# Editing a minibinder against 2-C-methyl-D-erythritol 2,4-cyclodiphosphate synthase

The target is 2-C-methyl-D-erythritol 2,4-cyclodiphosphate synthase from unclassified Candidatus Omnitrophota.

Target sequence: MVNGCVGLGFDVHRFTDKKKDLILGGVRIEYSQGLEAVSDGDVVLHAVCDGILGAACLGDIGDYFPPQEERFKGIESRKIVEFVLEKISKGFKIISMDVTIIAEKPPLVKYKSLIVNSLRRIFKVERVNLKIKSKENSKILGASDCVACWALVCLEKC

Starting binder: SDLDEANQALIDLLLLVTQNGSEADFQQMMAEVKEFQRENPGGTAKGMARFLRRLKRKYEKKLAS

Predicted complex (target, then binder):
């Protein structure tokens, strides 16, 4: 049995009418809209980072990047990732992650391998599982054009 | 595996709350998850699965009316 700590992260953003790329897990997705966010809207990277912080008992992204602070407006999601990885670097190693993207549009199945490989490179972890699910029958998530993601992340304490 | 069980419990809980609850119910659920993680350093996949199944039962009762 691995002596691991498990954390859960979740993020959701609506699509925006502004011209903006859709980026998921560091991968640019061909679609007419991106996600409304203070950042670049990479809901996958944000969910994984919250999972990492949760597993390390270090709070969540909002504790370090409060959205009301002007200095974080427009922050790239990779800067948040760099911070989180630095924060855990001396105490933890990422063992695995199990990521679920919930999206009605666009179809994401063809991007699955690209997103998995991107997450492996960004977080330096081999064991990445990715699931893509529709929002059918969701009253909250299905009532709006959005993309949601949750991540279960396992860390090993060093 | 225990991580698979935790992921399944998470999916079940999220579908329950998003299909049947209000936005306030969803935010409360997310706050409870964040609080659990802050209070349980070194948590395991088995412990997370148990917590998520307990939360699912709570919200089943809350939303059953």
């Amino acid at each position: 049995m691995v002596n691991g700590c498990v954390g859960l992260g979740f993020d959701v953003h609506r699509f925006t009418d502004k011209k903006k790329d859709l980026i998921l897990g560091g991968v640019r997705i061909e679609y007419s809209q991106g996600l409304e966010a203070v950042s670049d809207g990479d809901v996958v990277l944000h969910a994984v980072c919250d999972g990492i912080l949760g597993a390390a008992c270090l709070g969540d992204i909002g504790d370090y990047f409060p959205p009301q602070e002007e200095r974080f407006k427009g922050i790239e999601s990779r800067k948040i990732v760099e911070f989180v990885l630095e924060k855990i670097s001396k105490g933890f190693k990422i063992i695995s992650m199990d990521v679920t993207i919930i999206a009605e549009k666009p179809p994401l199945v063809k991007y699955k391998s690209l997103i998995v490989n991107s997450l492996r490179r960004i977080f330096k972890v081999e064991r990445v599982n990715l699931k893509i699910k529709s929002k059918e029958n969701s009253k909250i998530l299905g009532a709006s054009d959005c993309v949601a993601c949750w991540a279960l992340v396992c860390l090993e304490k060093c | 595996s225990d991580l698979d069980e935790a992921n399944q419990a998470l999916i079940d809980l999220l579908l329950l709350v998003t299909q049947n609850g209000s936005e306030a119910d969803f935010q409360q659920m997310m706050a409870e998850v964040k609080e659990f993680q802050r209070e349980n350093p070194g948590g395991t996949a088995k412990g997370m699965a148990r917590f998520l199944r307990r939360l699912k039962r709570k919200y089943e009762k809350k939303l059953a009316s």

Every structure and binding effect described here is computed rather than measured.

## Q37Y/R38Y/M48V

Is Q37Y/R38Y/M48V likely to strengthen binding?

Prediction: No, it probably weakens it. In the starting binder, Q37 hydrogen-bonds to the backbone of target L8, R38 pairs with target D60 and D63, and M48 touches target V6. The variant cannot be placed reliably, so its contacts are unknown.

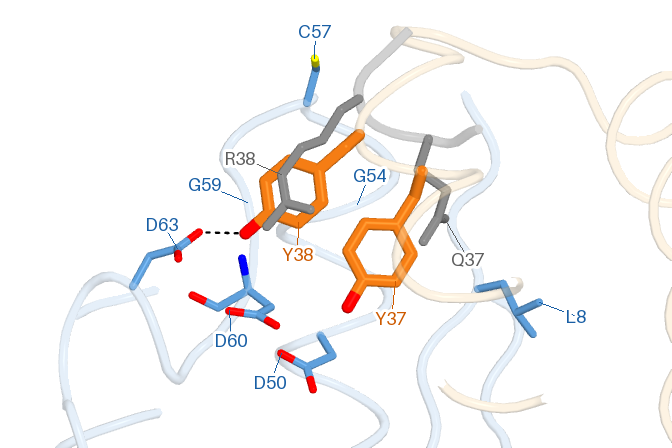
Q37Y/R38Y, with old side chains gray, new ones orange, and target residues including L8, D60 and D63 blue. Each close-up shows one of several predicted models, with close polar atoms joined by dashes; the text goes by what most predictions agree on, which may be fewer bonds.

## N7E/G43L/M48Y

N7E/G43L/M48Y: good idea or bad idea for binding?

Prediction: Bad idea; modelled binding drops. Binder E7 gains a salt bridge to target K131 but sits near target D98, where repulsion may cost more. Binder L43 keeps its backbone bond and Y48 spreads across target V6, G7 and L8. No edit can be blamed alone.

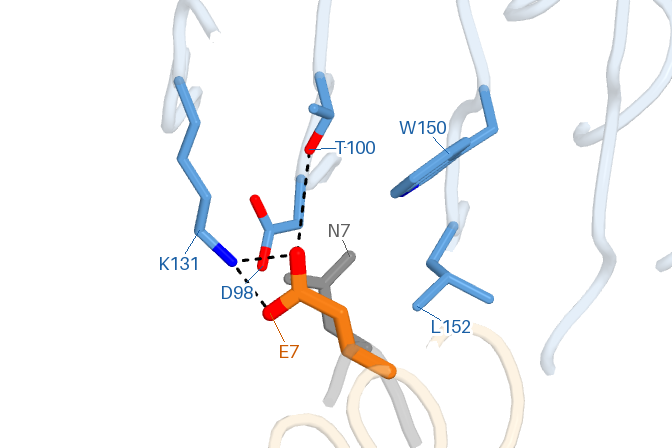
N7E beside target D98, T100, K131 and L152.

## L10D/I11E

Does L10D/I11E strengthen or weaken the complex?

Prediction: It likely strengthens it, and both edits carry forward. On the binder's first helix, position 11 trades packing against target W150 for salt bridges to target K131 and K133. These may outweigh the losses at binder position 10, which keeps target L8 but gives up W150 and L152.

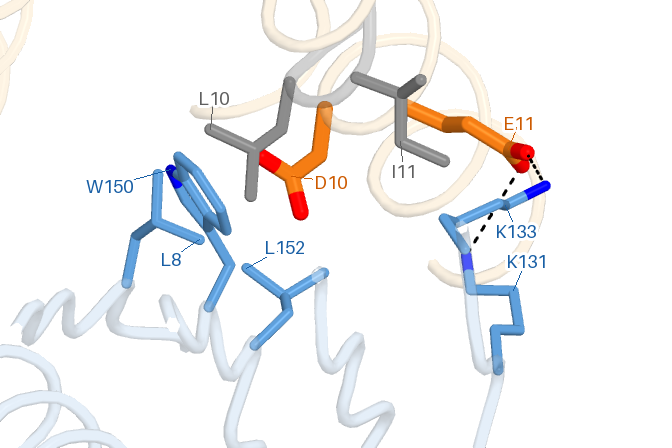
L10D/I11E with target L8, K131, K133 and W150.

## R38K

Is R38K likely to improve on the best design so far?

Prediction: No, probably neutral, and R38 stays. On the binder's second helix, the shorter lysine loses the salt bridges to target D60 and D63, suggesting that they contribute little.

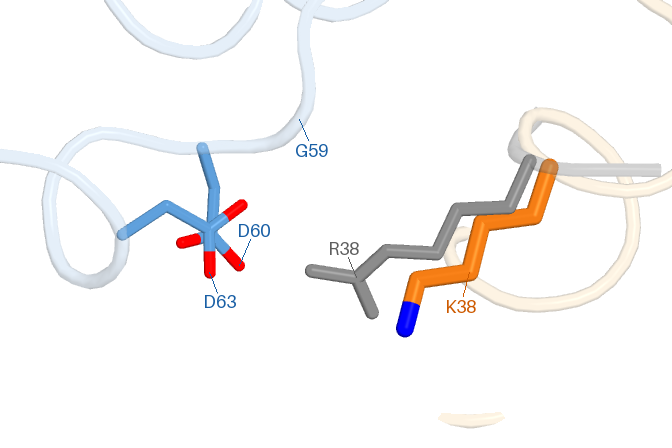
R38K near target D60 and D63.

## M30W

Is M30W a good or bad idea for binding?

Prediction: Neither, really. Computed binding holds steady, and the edit is dropped. Binder M30 touches target F10, while tryptophan also reaches L8, G9 and W150. Losses elsewhere, including binder V33's contact with target F10, may cancel the gain.

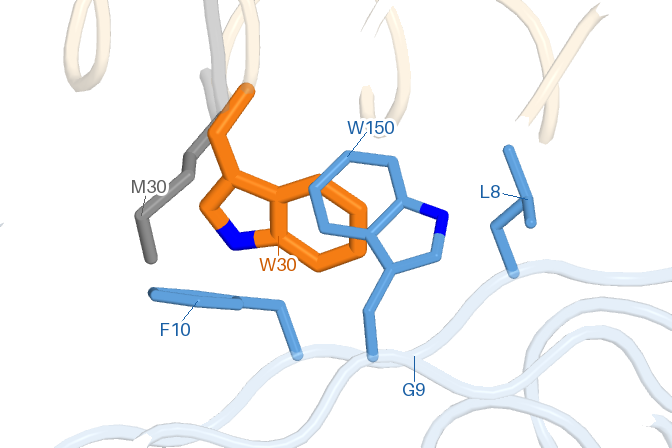
M30W against target L8, G9, F10 and W150.

## L14F/M30L

Does L14F/M30L strengthen or weaken the complex?

Prediction: It probably does neither, so the pair is set aside. Binder position 14 adds target L8 to its contacts with F10 and W150, and binder L30 still meets target F10. Some neighboring packing disappears, perhaps offsetting the larger ring.

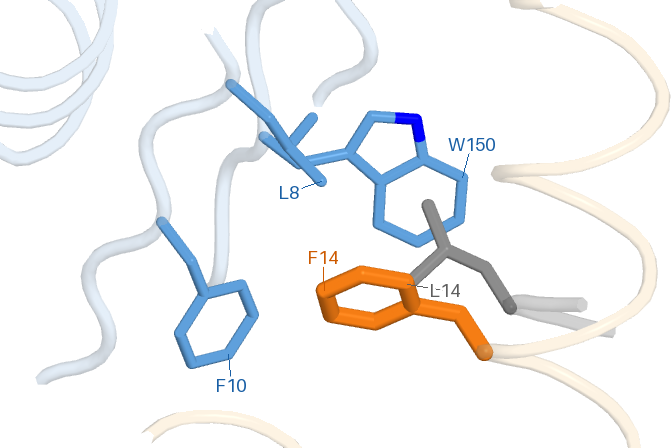
L14F with target L8, F10 and W150.

## A6M/M30Q/V33K

Is A6M/M30Q/V33K likely to strengthen binding?

Prediction: No, it probably weakens it greatly, and no reliable bound arrangement emerges. Binder A6 only grazes target L152, but M30 and V33 together cover target L8 and F10. Putting polar and charged groups on that oily surface is a plausible cause.

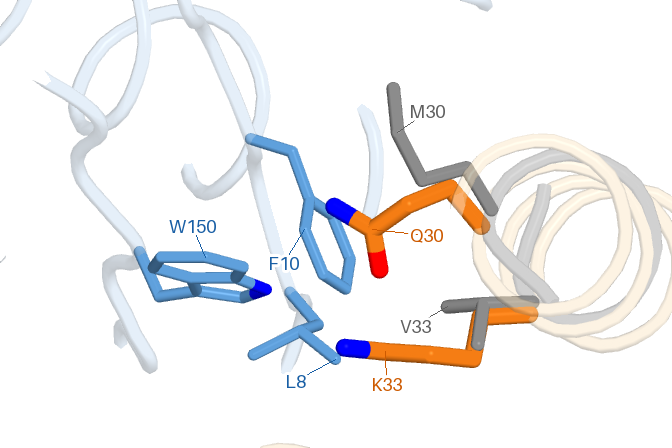
V33K/M30Q laid onto the earlier design's pose, with target L8, F10 and W150.

## E11A/K58R

E11A/K58R: good idea or bad idea?

Prediction: Bad idea; expected affinity falls. Alanine removes binder E11's salt bridges to target K131 and K133. Binder position 58, on the third helix, makes no lasting contact either way, so the lost charge pairing is the likelier explanation.

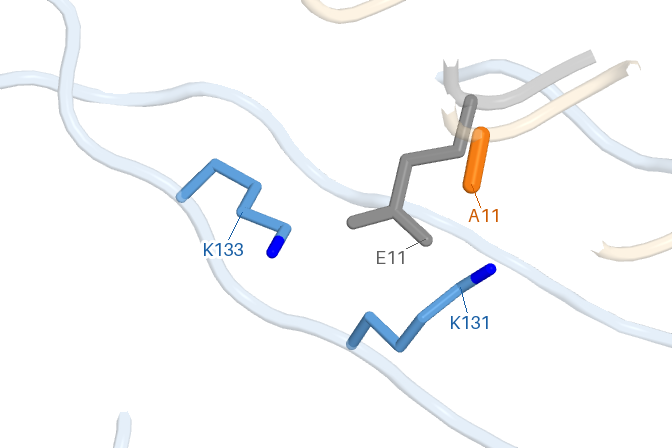
E11A opposite target K131 and K133.

## N7Y

Does N7Y strengthen or weaken the complex?

Prediction: It likely weakens it. Tyrosine keeps binder N7's contacts with target D98 and L152 and adds a hydrogen bond to target S96. The contacts do not explain the decline.

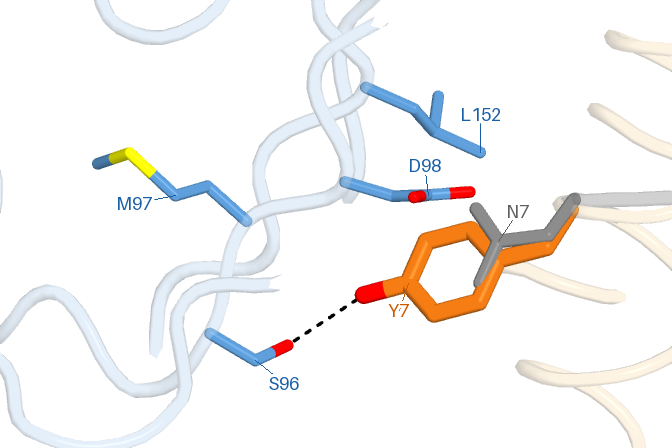
N7Y beside target S96, D98 and L152.

## D10F

Is D10F likely to strengthen binding?

Prediction: Yes, likely by a large margin, and it joins the best design so far. Binder D10 touches only target L8, whereas phenylalanine reaches the target's L8, F10 and W150. Replacing a charge with an aromatic ring presumably suits this hydrophobic sheet, even though binder E11 loses its bridge to target K131.

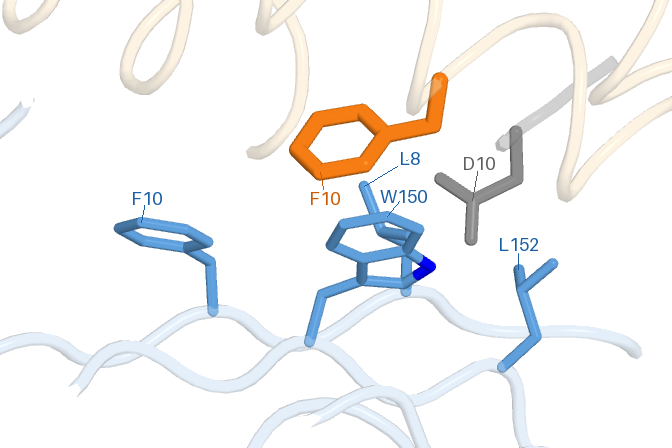
Binder edit D10F with target L8, F10, W150 and L152.

## L14V/T18W/P41E

Is L14V/T18W/P41E a good or bad idea?

Prediction: Bad idea; modelled binding drops. The smaller binder V14 loses target F10. Binder W18 reaches target F10, I102, S138 and A148, but gives up T18's backbone bond to target K139 and packing with I140. Binder position 41 still touches target C57. The losses at either 14 or 18 could be responsible.

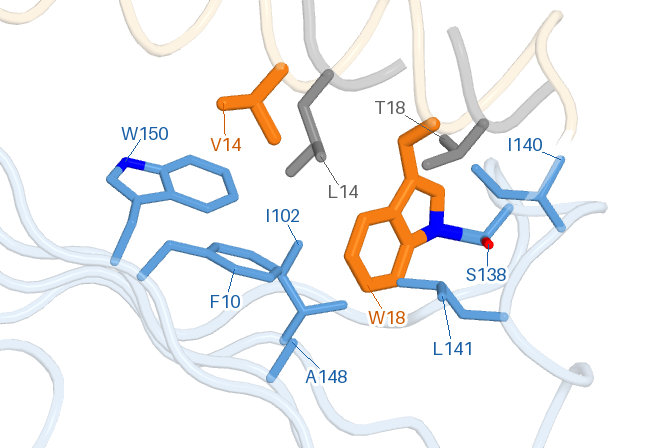
T18W/L14V among target F10, I102, S138, I140 and W150.

## L3Y/F10M

Does L3Y/F10M strengthen or weaken the complex?

Prediction: It is expected to weaken it sharply. Binder Y3 adds hydrogen bonds to target D98 and L152, while M10 gains target L152 but loses target F10. Removing the aromatic ring may be the main cost, though the edits are not tested separately.

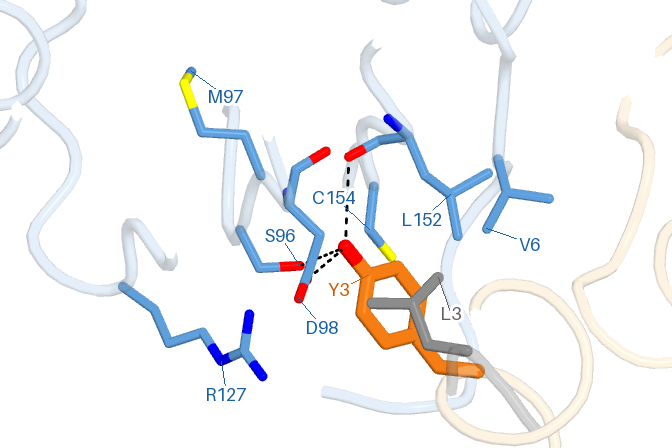
L3Y near target V6, D98, L152 and C154.

## Q8E

Is Q8E likely to strengthen binding?

Prediction: No, probably neutral, and Q8 stays. Neither side chain at binder position 8 steadily engages the target, so the new charge seems to have no partner.

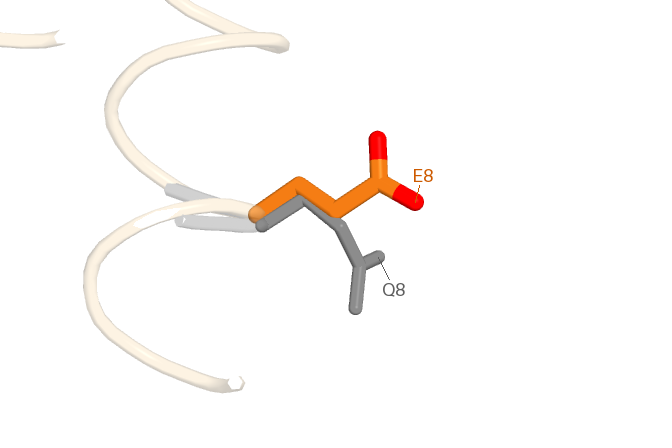
Q8E, with no target residue close enough to draw.

## F10V/K34Y/Q37S

F10V/K34Y/Q37S: good idea or bad idea?

Prediction: Bad idea; computed binding falls steeply. Binder V10 no longer reaches target F10, Y34 cannot form K34's salt bridge to target D60, and the short S37 loses the hydrogen bond to target L8. All three losses may contribute.

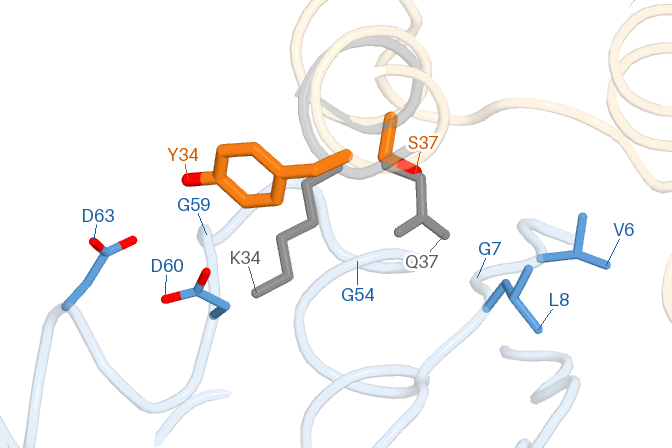
Q37S/K34Y with target G7, L8, G54 and D60.

## L15W/M30L/G43V

Does L15W/M30L/G43V strengthen or weaken the complex?

Prediction: It likely strengthens it, and all three edits carry forward. Binder L15 has no stable contact, but tryptophan nestles against target I102, K135, E136, S138 and L141. Binder L30 retains target F10, and V43 keeps the backbone bond to target V6. The added packing is a plausible source of the gain, although no variant isolates it.

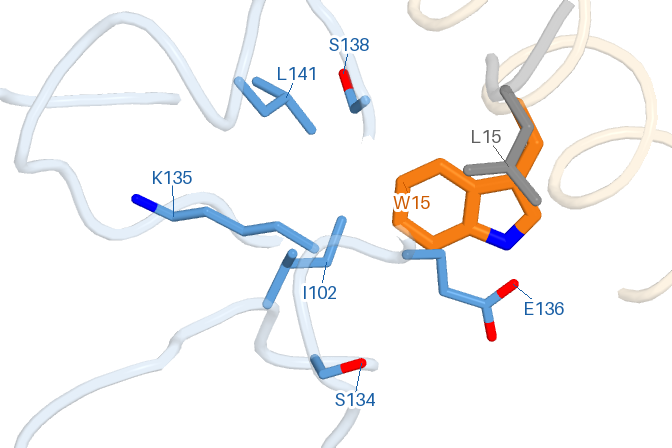
L15W among target I102, K135, E136, S138 and L141.

## L3I/W15Y

Is L3I/W15Y likely to strengthen binding?

Prediction: No, probably neutral, so neither edit is kept. Binder position 3 shifts from target V6 to D98. Binder Y15 covers less than tryptophan, touching target E136, but its hydrogen bond to the backbone of target S134 may compensate.

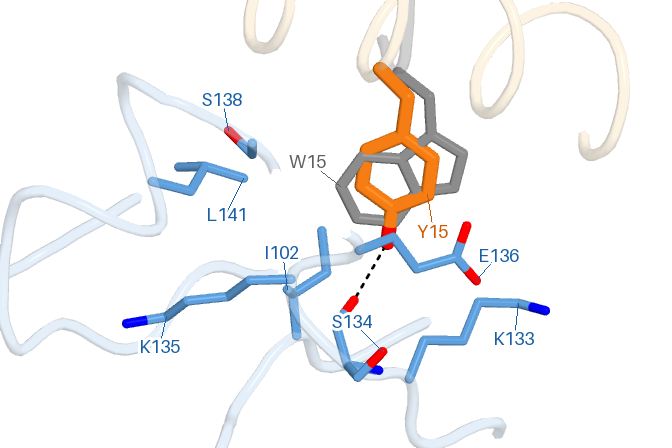
W15Y near target I102, S134, E136 and L141.

## What this target wants

The best design overall carries L10F/I11E/L15W/M30L/G43V and is predicted to bind far better than the start, with a confidently modelled interface.

Its sequence: SDLDEANQAFEDLLWLVTQNGSEADFQQMLAEVKEFQRENPGVTAKGMARFLRRLKRKYEKKLAS

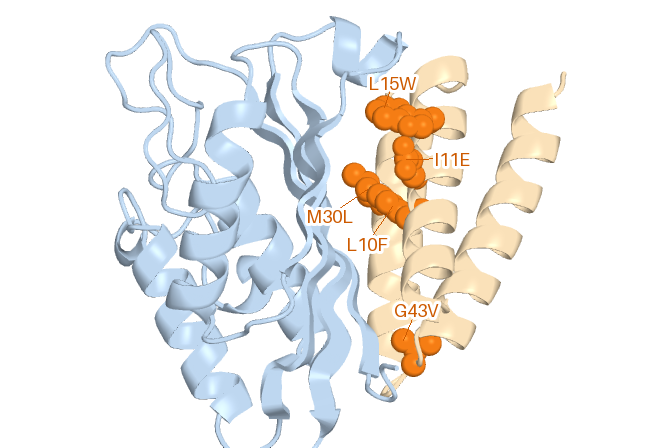
The whole final complex, with the target pale blue, the binder pale orange and side chains that differ from the start as orange spheres.

The predictions favor hydrophobic cover over target L8, F10 and W150. The clearest preference is phenylalanine at binder position 10, supported by nonpolar residues at 14, 26, 30 and 33. Extra bulk at 14 or 30 brings no evident benefit.

Around that core, they favor glutamate at binder position 11, facing target K133, and an aromatic residue at 15, against the target loop around E136. Both preferences are inferred from combined edits. They also favor keeping binder T18 and Q37, which bond to the target's backbone, and K34, which pairs with target D60. Binder position 43 bonds to target V6 through its backbone with each side chain tried, and binder R38's salt bridges appear dispensable.

The predictions argue against polar or charged residues at binder positions 30 and 33 together, giving up the ring at 10, and tyrosine at 7, where even an added hydrogen bond comes with weaker expected binding.